User: The target is Immunity protein 35 of a polymorphic toxin system, from Saccharothrix violaceirubra.

Target sequence: MTFDRKEYEEFVAAMIEDERPRMFAVLREYGECEDAEVVAWGFAWTGHATALLPGGNVLRSGSADRAARVLERGHHGPTRLVWMDHSA

Starting antibody Fv, with heavy (HC) and light (LC) chains each numbered sequentially: VH: EVKLEESGGGLVQPGGSLKLSCAASGFPDGDFRMSWVRQTPDKRLELVAATIEVLNQIYYPDSVKGRFTISRDRAKNTLYLQMSSLKSEDTAMYYCTREELSGPGGKEYWGQGTLVTVSA VL: DIVMTQSQKFMSTSVGDRVTVTCKASQNVRNYVAWYQQKPGQSPKGLIYSASNRASGVPDRFIGSGSGTDFTLTISNVQSGDLAEYFCQQDSGELFTFGAGTKLELK

Advisor: Every structure and outcome here is computed, and none comes from a binding measurement.

User: What does HC Q57K do?

Advisor: HC Q57, in CDR-H2, hydrogen-bonds to target H75 and the backbone of R73. Predicted affinity stays about level, so the starting design remains the reference. The lysine bonds to the backbone of target G74 and rests against it, while HC Y59 and LC E94 stop packing there. The gains and losses probably cancel.

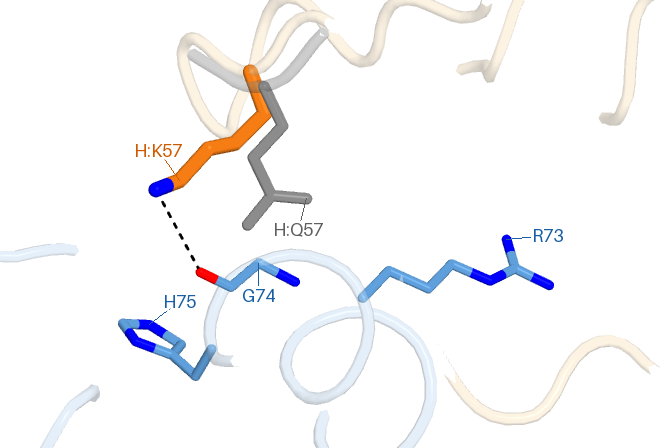
HC Q57K near target R73, G74 and H75, with the old side chain gray, the new one orange and target residues blue. Only one of the repeated predictions is pictured each time, with dashes for its possible hydrogen bonds; the description keeps to bonds found in a majority of the models.

User: And HC V54W, in the same loop?

Advisor: HC V54 sits against L59 on a target strand, and its backbone hydrogen-bonds to target N57. The variant is a far poorer predicted binder and is dropped. The tryptophan cannot be placed reliably, so its contacts are unknown. It may simply be too large for a spot that suits valine.

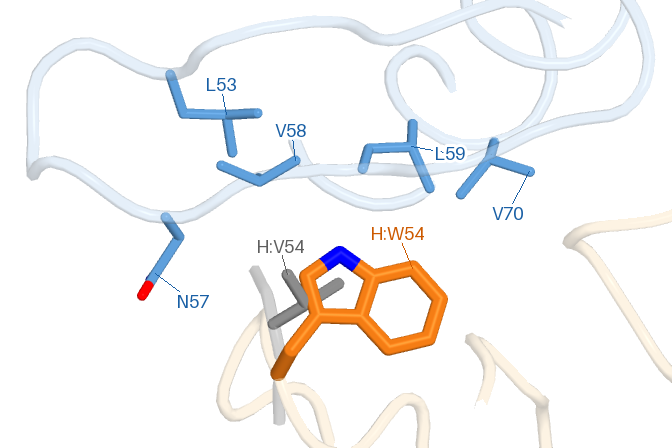
HC V54W with target L53, N57, V58, L59 and V70.

User: How does LC N31I fare?

Advisor: LC N31, in CDR-L1, hydrogen-bonds to R69 on a target helix. By the score, the variant is on a par with the reference, which stays. Isoleucine makes no lasting target contact. Meanwhile, R69 gains a backbone hydrogen bond with LC D91 and lies near the like charge of LC R30. The asparagine's bond appears dispensable.

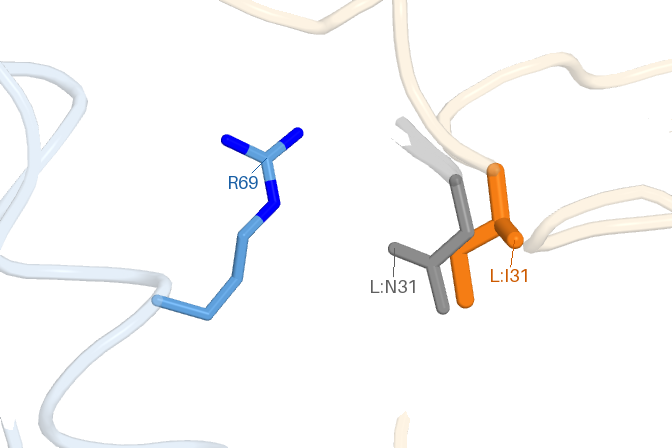
LC N31I beside target R69.

User: What about HC L101F, in CDR-H3?

Advisor: HC L101 leans on target V70. With this swap, predicted affinity increases greatly, and the variant becomes the reference. Phenylalanine keeps V70, reaches target L59 and S61, and forms a backbone-to-backbone hydrogen bond with target G62. Its broad ring likely fills a largely hydrophobic patch between strand and helix more completely than leucine. That seems to outweigh hydrogen bonds lost at HC S102 and LC N31.

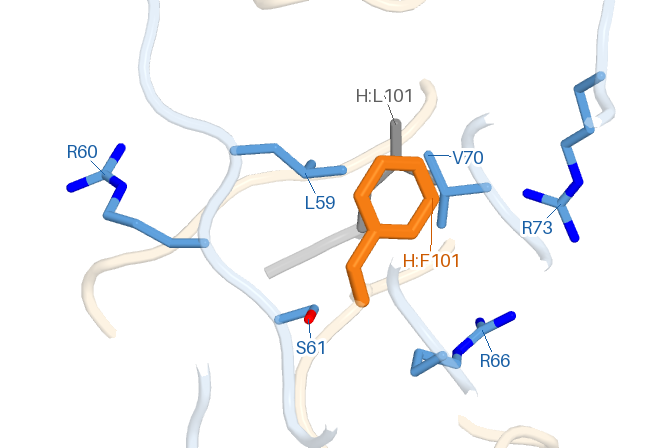
HC L101F among target L59, R60, S61, R66, V70 and R73.

User: With that carried forward, what does LC E94Q change?

Advisor: LC E94, in CDR-L3, rests on target G74. Predicted affinity hardly moves, and the swap is not kept. Glutamine retains G74 and adds packing and a hydrogen bond with target H75. The glutamate had no salt bridge with the target, which may be why its charge is expendable.

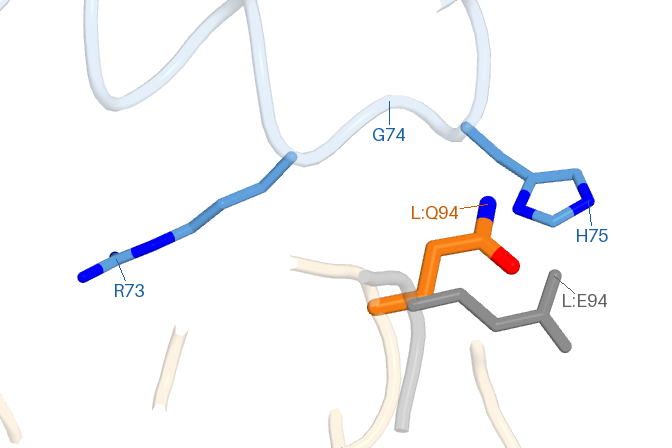
LC E94Q near target R73, G74 and H75.

User: Suppose the swap is LC Y32H?

Advisor: LC Y32, in CDR-L1, lies against target R69 and hydrogen-bonds to target E72. This variant is an equally good predicted binder, leaving the reference unchanged. Histidine preserves both contacts, while LC N31 regains its bond to R69 and LC R30 touches target P78. A smaller polar ring can apparently do the same job.

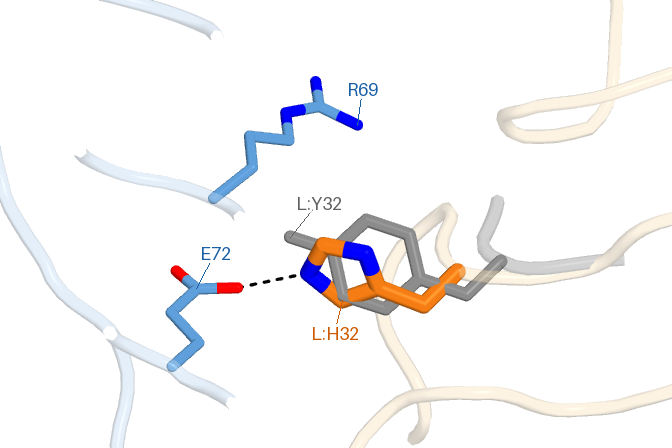
LC Y32H with target R69 and E72.

User: What happens with HC S102M?

Advisor: HC S102, in CDR-H3, only grazes target S61 and G62. The score shows no real difference, so serine stays. Methionine settles against target R60 and S61, and HC Q57 picks up contacts with target G74. The contacts do not explain why this added packing brings no benefit.

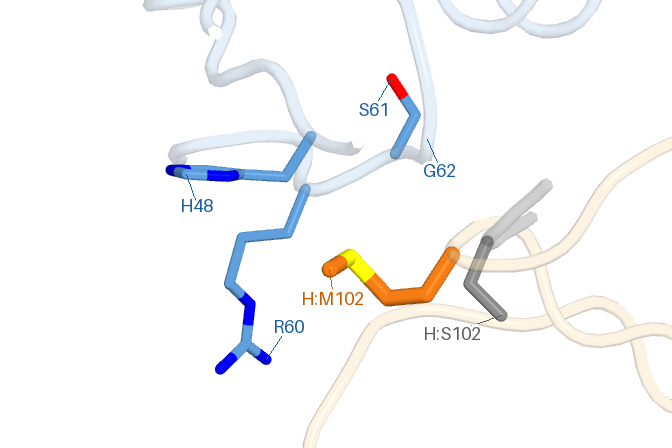
HC S102M near target H48, R60, S61 and G62.

User: How about LC Y32R?

Advisor: This replaces the tyrosine that touches target R69 and bonds to E72. Predicted affinity decreases, and the swap is discarded. Arginine still lies against R69, but it puts two positive charges together and loses the E72 bond. Since the mostly neutral histidine is tolerated here, repulsion is a plausible cause.

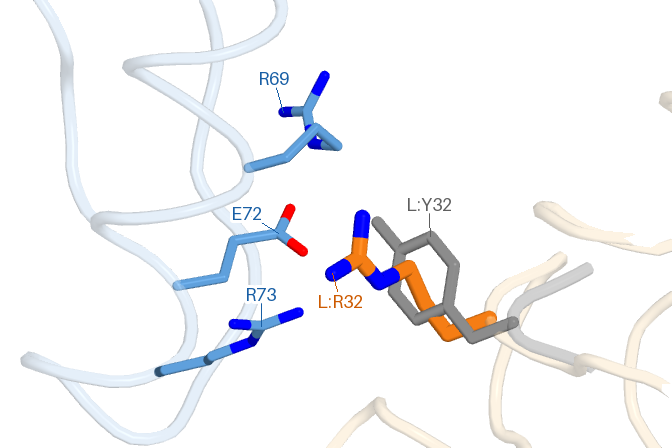
LC Y32R with target R69, E72 and R73.

User: What comes of HC E99D?

Advisor: HC E99, in CDR-H3, forms salt bridges with two arginines on the target helix, R66 and R73. The variant is inferior by the score and is set aside. Aspartate only brushes R73, both bridges disappear, and HC I52 loses its packing on R73. The charge is the same, but a side chain one carbon shorter probably cannot reach.

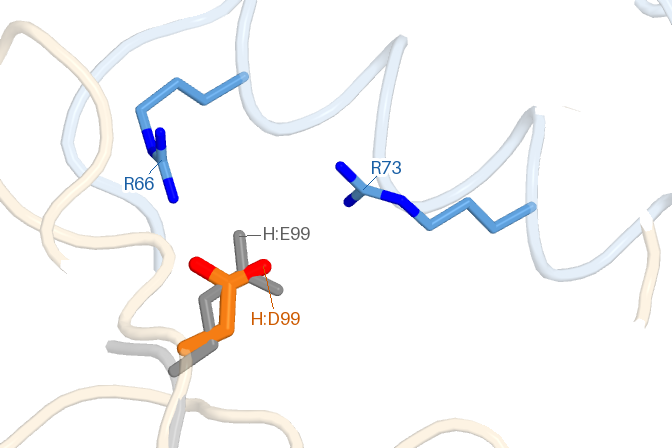
HC E99D with target R66 and R73.

User: And HC E99W at that position?

Advisor: Here tryptophan replaces the glutamate bridging target R66 and R73. The result is a much poorer predicted binder, so the reference stands. The ring lies against R73 but cannot form either salt bridge. HC I52 again leaves R73, and HC F101 loses target S61. Together, the two swaps suggest this site needs both negative charge and reach, with bulk perhaps adding to the damage.

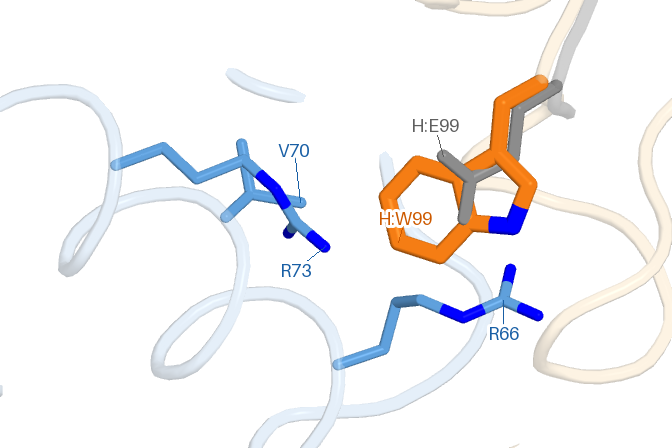
HC E99W with target R66, V70 and R73.

User: What is the effect of HC G105P?

Advisor: HC G105, further along CDR-H3, makes only faint contact with target R66. The variant is superior by the score and takes over as the reference. Proline nestles against target R66 and R69, and the backbone of HC G103 gains a hydrogen bond to R66. The ring offers a nonpolar surface to the arginines, and it may also stiffen a glycine-rich loop in a useful shape.

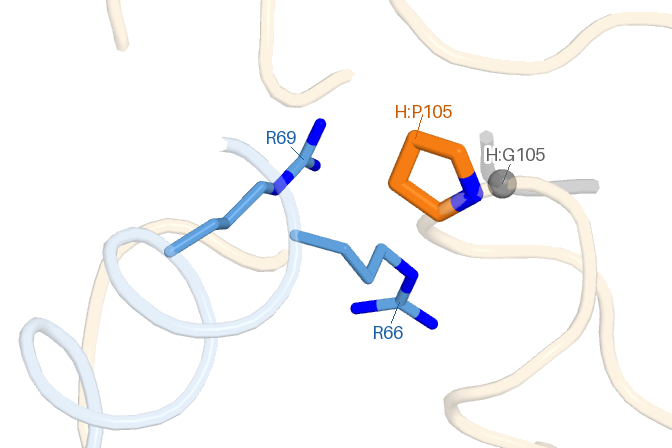
HC G105P beside target R66 and R69.

User: On that reference, how does LC D91G do?

Advisor: LC D91, in CDR-L3, makes a salt bridge with target R73. Predicted affinity decreases with glycine, so the aspartate is retained. Glycine scarcely reaches R73, and both HC P105 and LC S50 lose contact with target R69. Removing the acid likely costs the charge pairing and loosens the neighbouring hold on the helix.

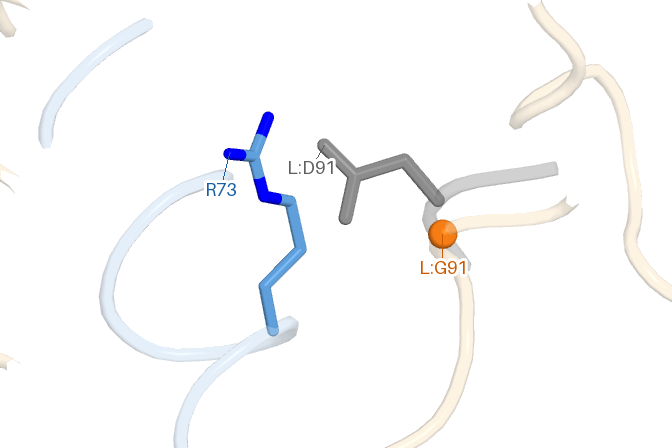
LC D91G beside target R73.

User: What does HC F101Q give?

Advisor: HC F101 covers target L59, S61 and V70, with a backbone bond to G62. The variant is far inferior by the score and is not adopted. Glutamine keeps V70 and makes a backbone hydrogen bond to S61, but loses L59 and G62. HC P105 also slips off target R66, and a new salt bridge between LC D91 and target R69 does not compensate. Comparing leucine, phenylalanine and glutamine suggests this patch prefers a broad hydrophobic side chain.

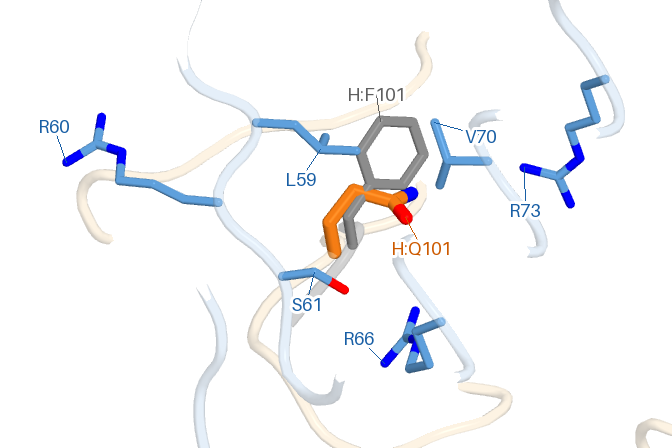
HC F101Q among target L59, R60, S61, R66, V70 and R73.

User: Does HC G103E make a difference?

Advisor: HC G103, in CDR-H3, hydrogen-bonds through its backbone to target R66. Predicted affinity is essentially unchanged, and glycine stays. Glutamate keeps that backbone bond and adds no other contact. Even against an arginine-rich surface, an extra acid seems to offer little unless it finds a partner.

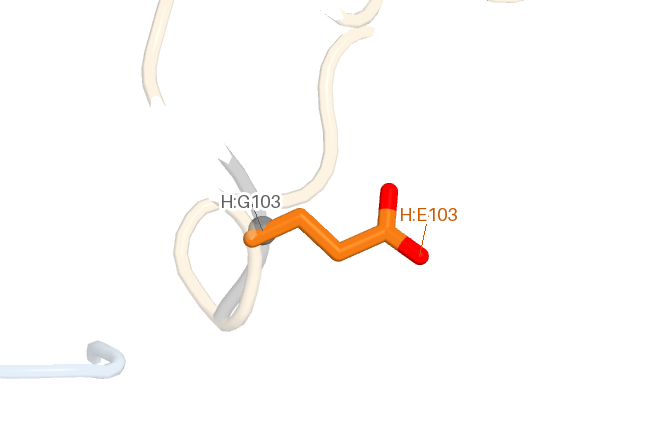
HC G103E, with no target residue close enough to be drawn.

User: What about HC D31W, in CDR-H1?

Advisor: In the current reference, HC D31 lies against target R60, forms a salt bridge with it and bonds to its backbone. Predicted affinity decreases sharply, and the swap is rejected. Tryptophan instead touches target L59 and bonds to the backbone of V58. HC V54 loses its L59 packing and N57 hydrogen bond, while HC F101 loses target S61. The ring probably crowds its neighbours along the strand, besides giving up the charge pair.

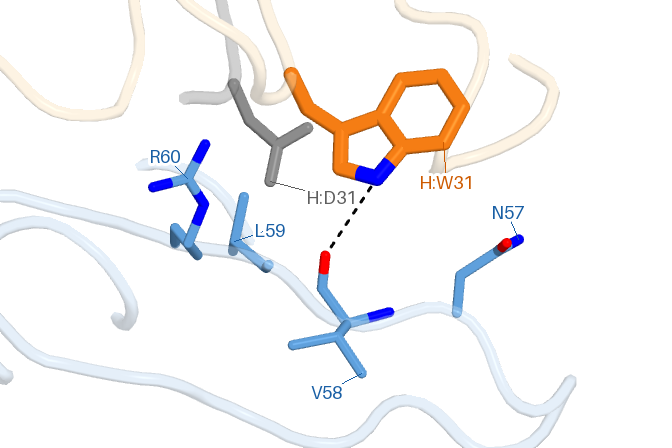
HC D31W along target N57, V58, L59 and R60.

User: How does LC Y32H behave now that HC P105 is present?

Advisor: LC Y32 still rests on target R69 and bonds to E72. The variant is neither a better nor a poorer predicted binder, so tyrosine remains. This time histidine both touches and hydrogen-bonds to R69, without the E72 bond, and HC P105 loses its packing on target R66 and R69. New contacts from HC F101 and S102 may offset that. Losing E72 seems tolerable, which supports charge as the problem with LC Y32R.

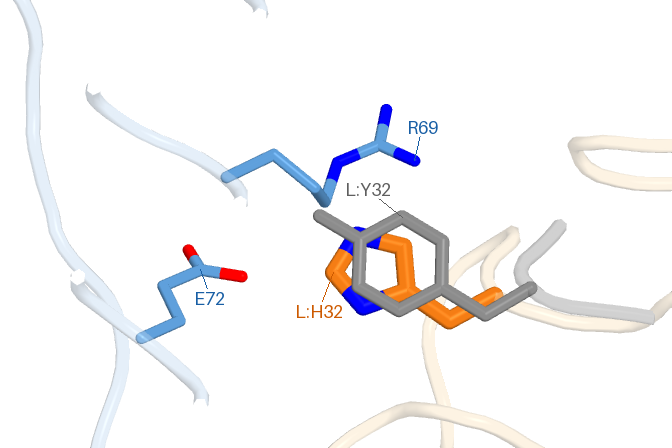
LC Y32H with target R69 and E72, in the design carrying HC P105.

User: Which design is best overall?

Advisor: The one carrying HC L101F and HC G105P. It is a far better predicted binder than the start, though its modelled interface is only moderately confident.

Final sequence: VH: EVKLEESGGGLVQPGGSLKLSCAASGFPDGDFRMSWVRQTPDKRLELVAATIEVLNQIYYPDSVKGRFTISRDRAKNTLYLQMSSLKSEDTAMYYCTREEFSGPPGKEYWGQGTLVTVSA VL: DIVMTQSQKFMSTSVGDRVTVTCKASQNVRNYVAWYQQKPGQSPKGLIYSASNRASGVPDRFIGSGSGTDFTLTISNVQSGDLAEYFCQQDSGELFTFGAGTKLELK

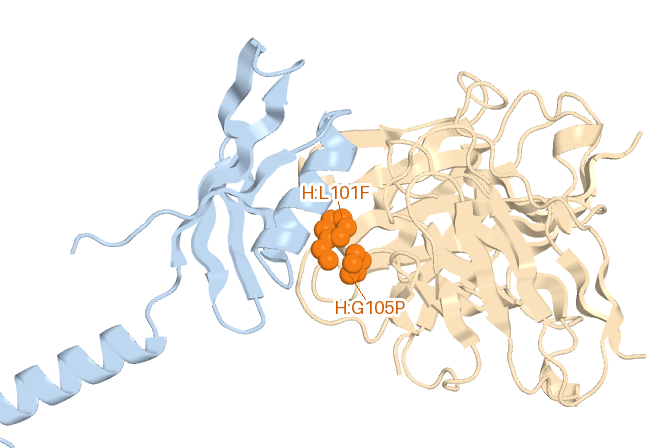
The whole final complex, with the target pale blue, the binder pale orange and the side chains that differ from the start as orange spheres.

User: What does this target want from a binder?

Advisor: The predictions favor a hydrophobic anchor with well-placed acids around it. At HC 101, that anchor is phenylalanine, spanning target L59, S61 and V70. The acids are HC E99, long enough to reach target R66 and R73, LC D91 for R73, and HC D31 for R60. Proline suits HC 105, beside target R66 and R69. Compact valine suits HC 54, and either tyrosine or histidine serves at LC 32.

The swaps tried at HC 57, 102 and 103 and at LC 31 and 94 make little predicted difference, even when they add contacts. The predictions disfavor tryptophan at HC 31, 54 or 99, glutamine at the anchor, a positive charge at LC 32, and shortening or removing the acids that pair with the target's arginines.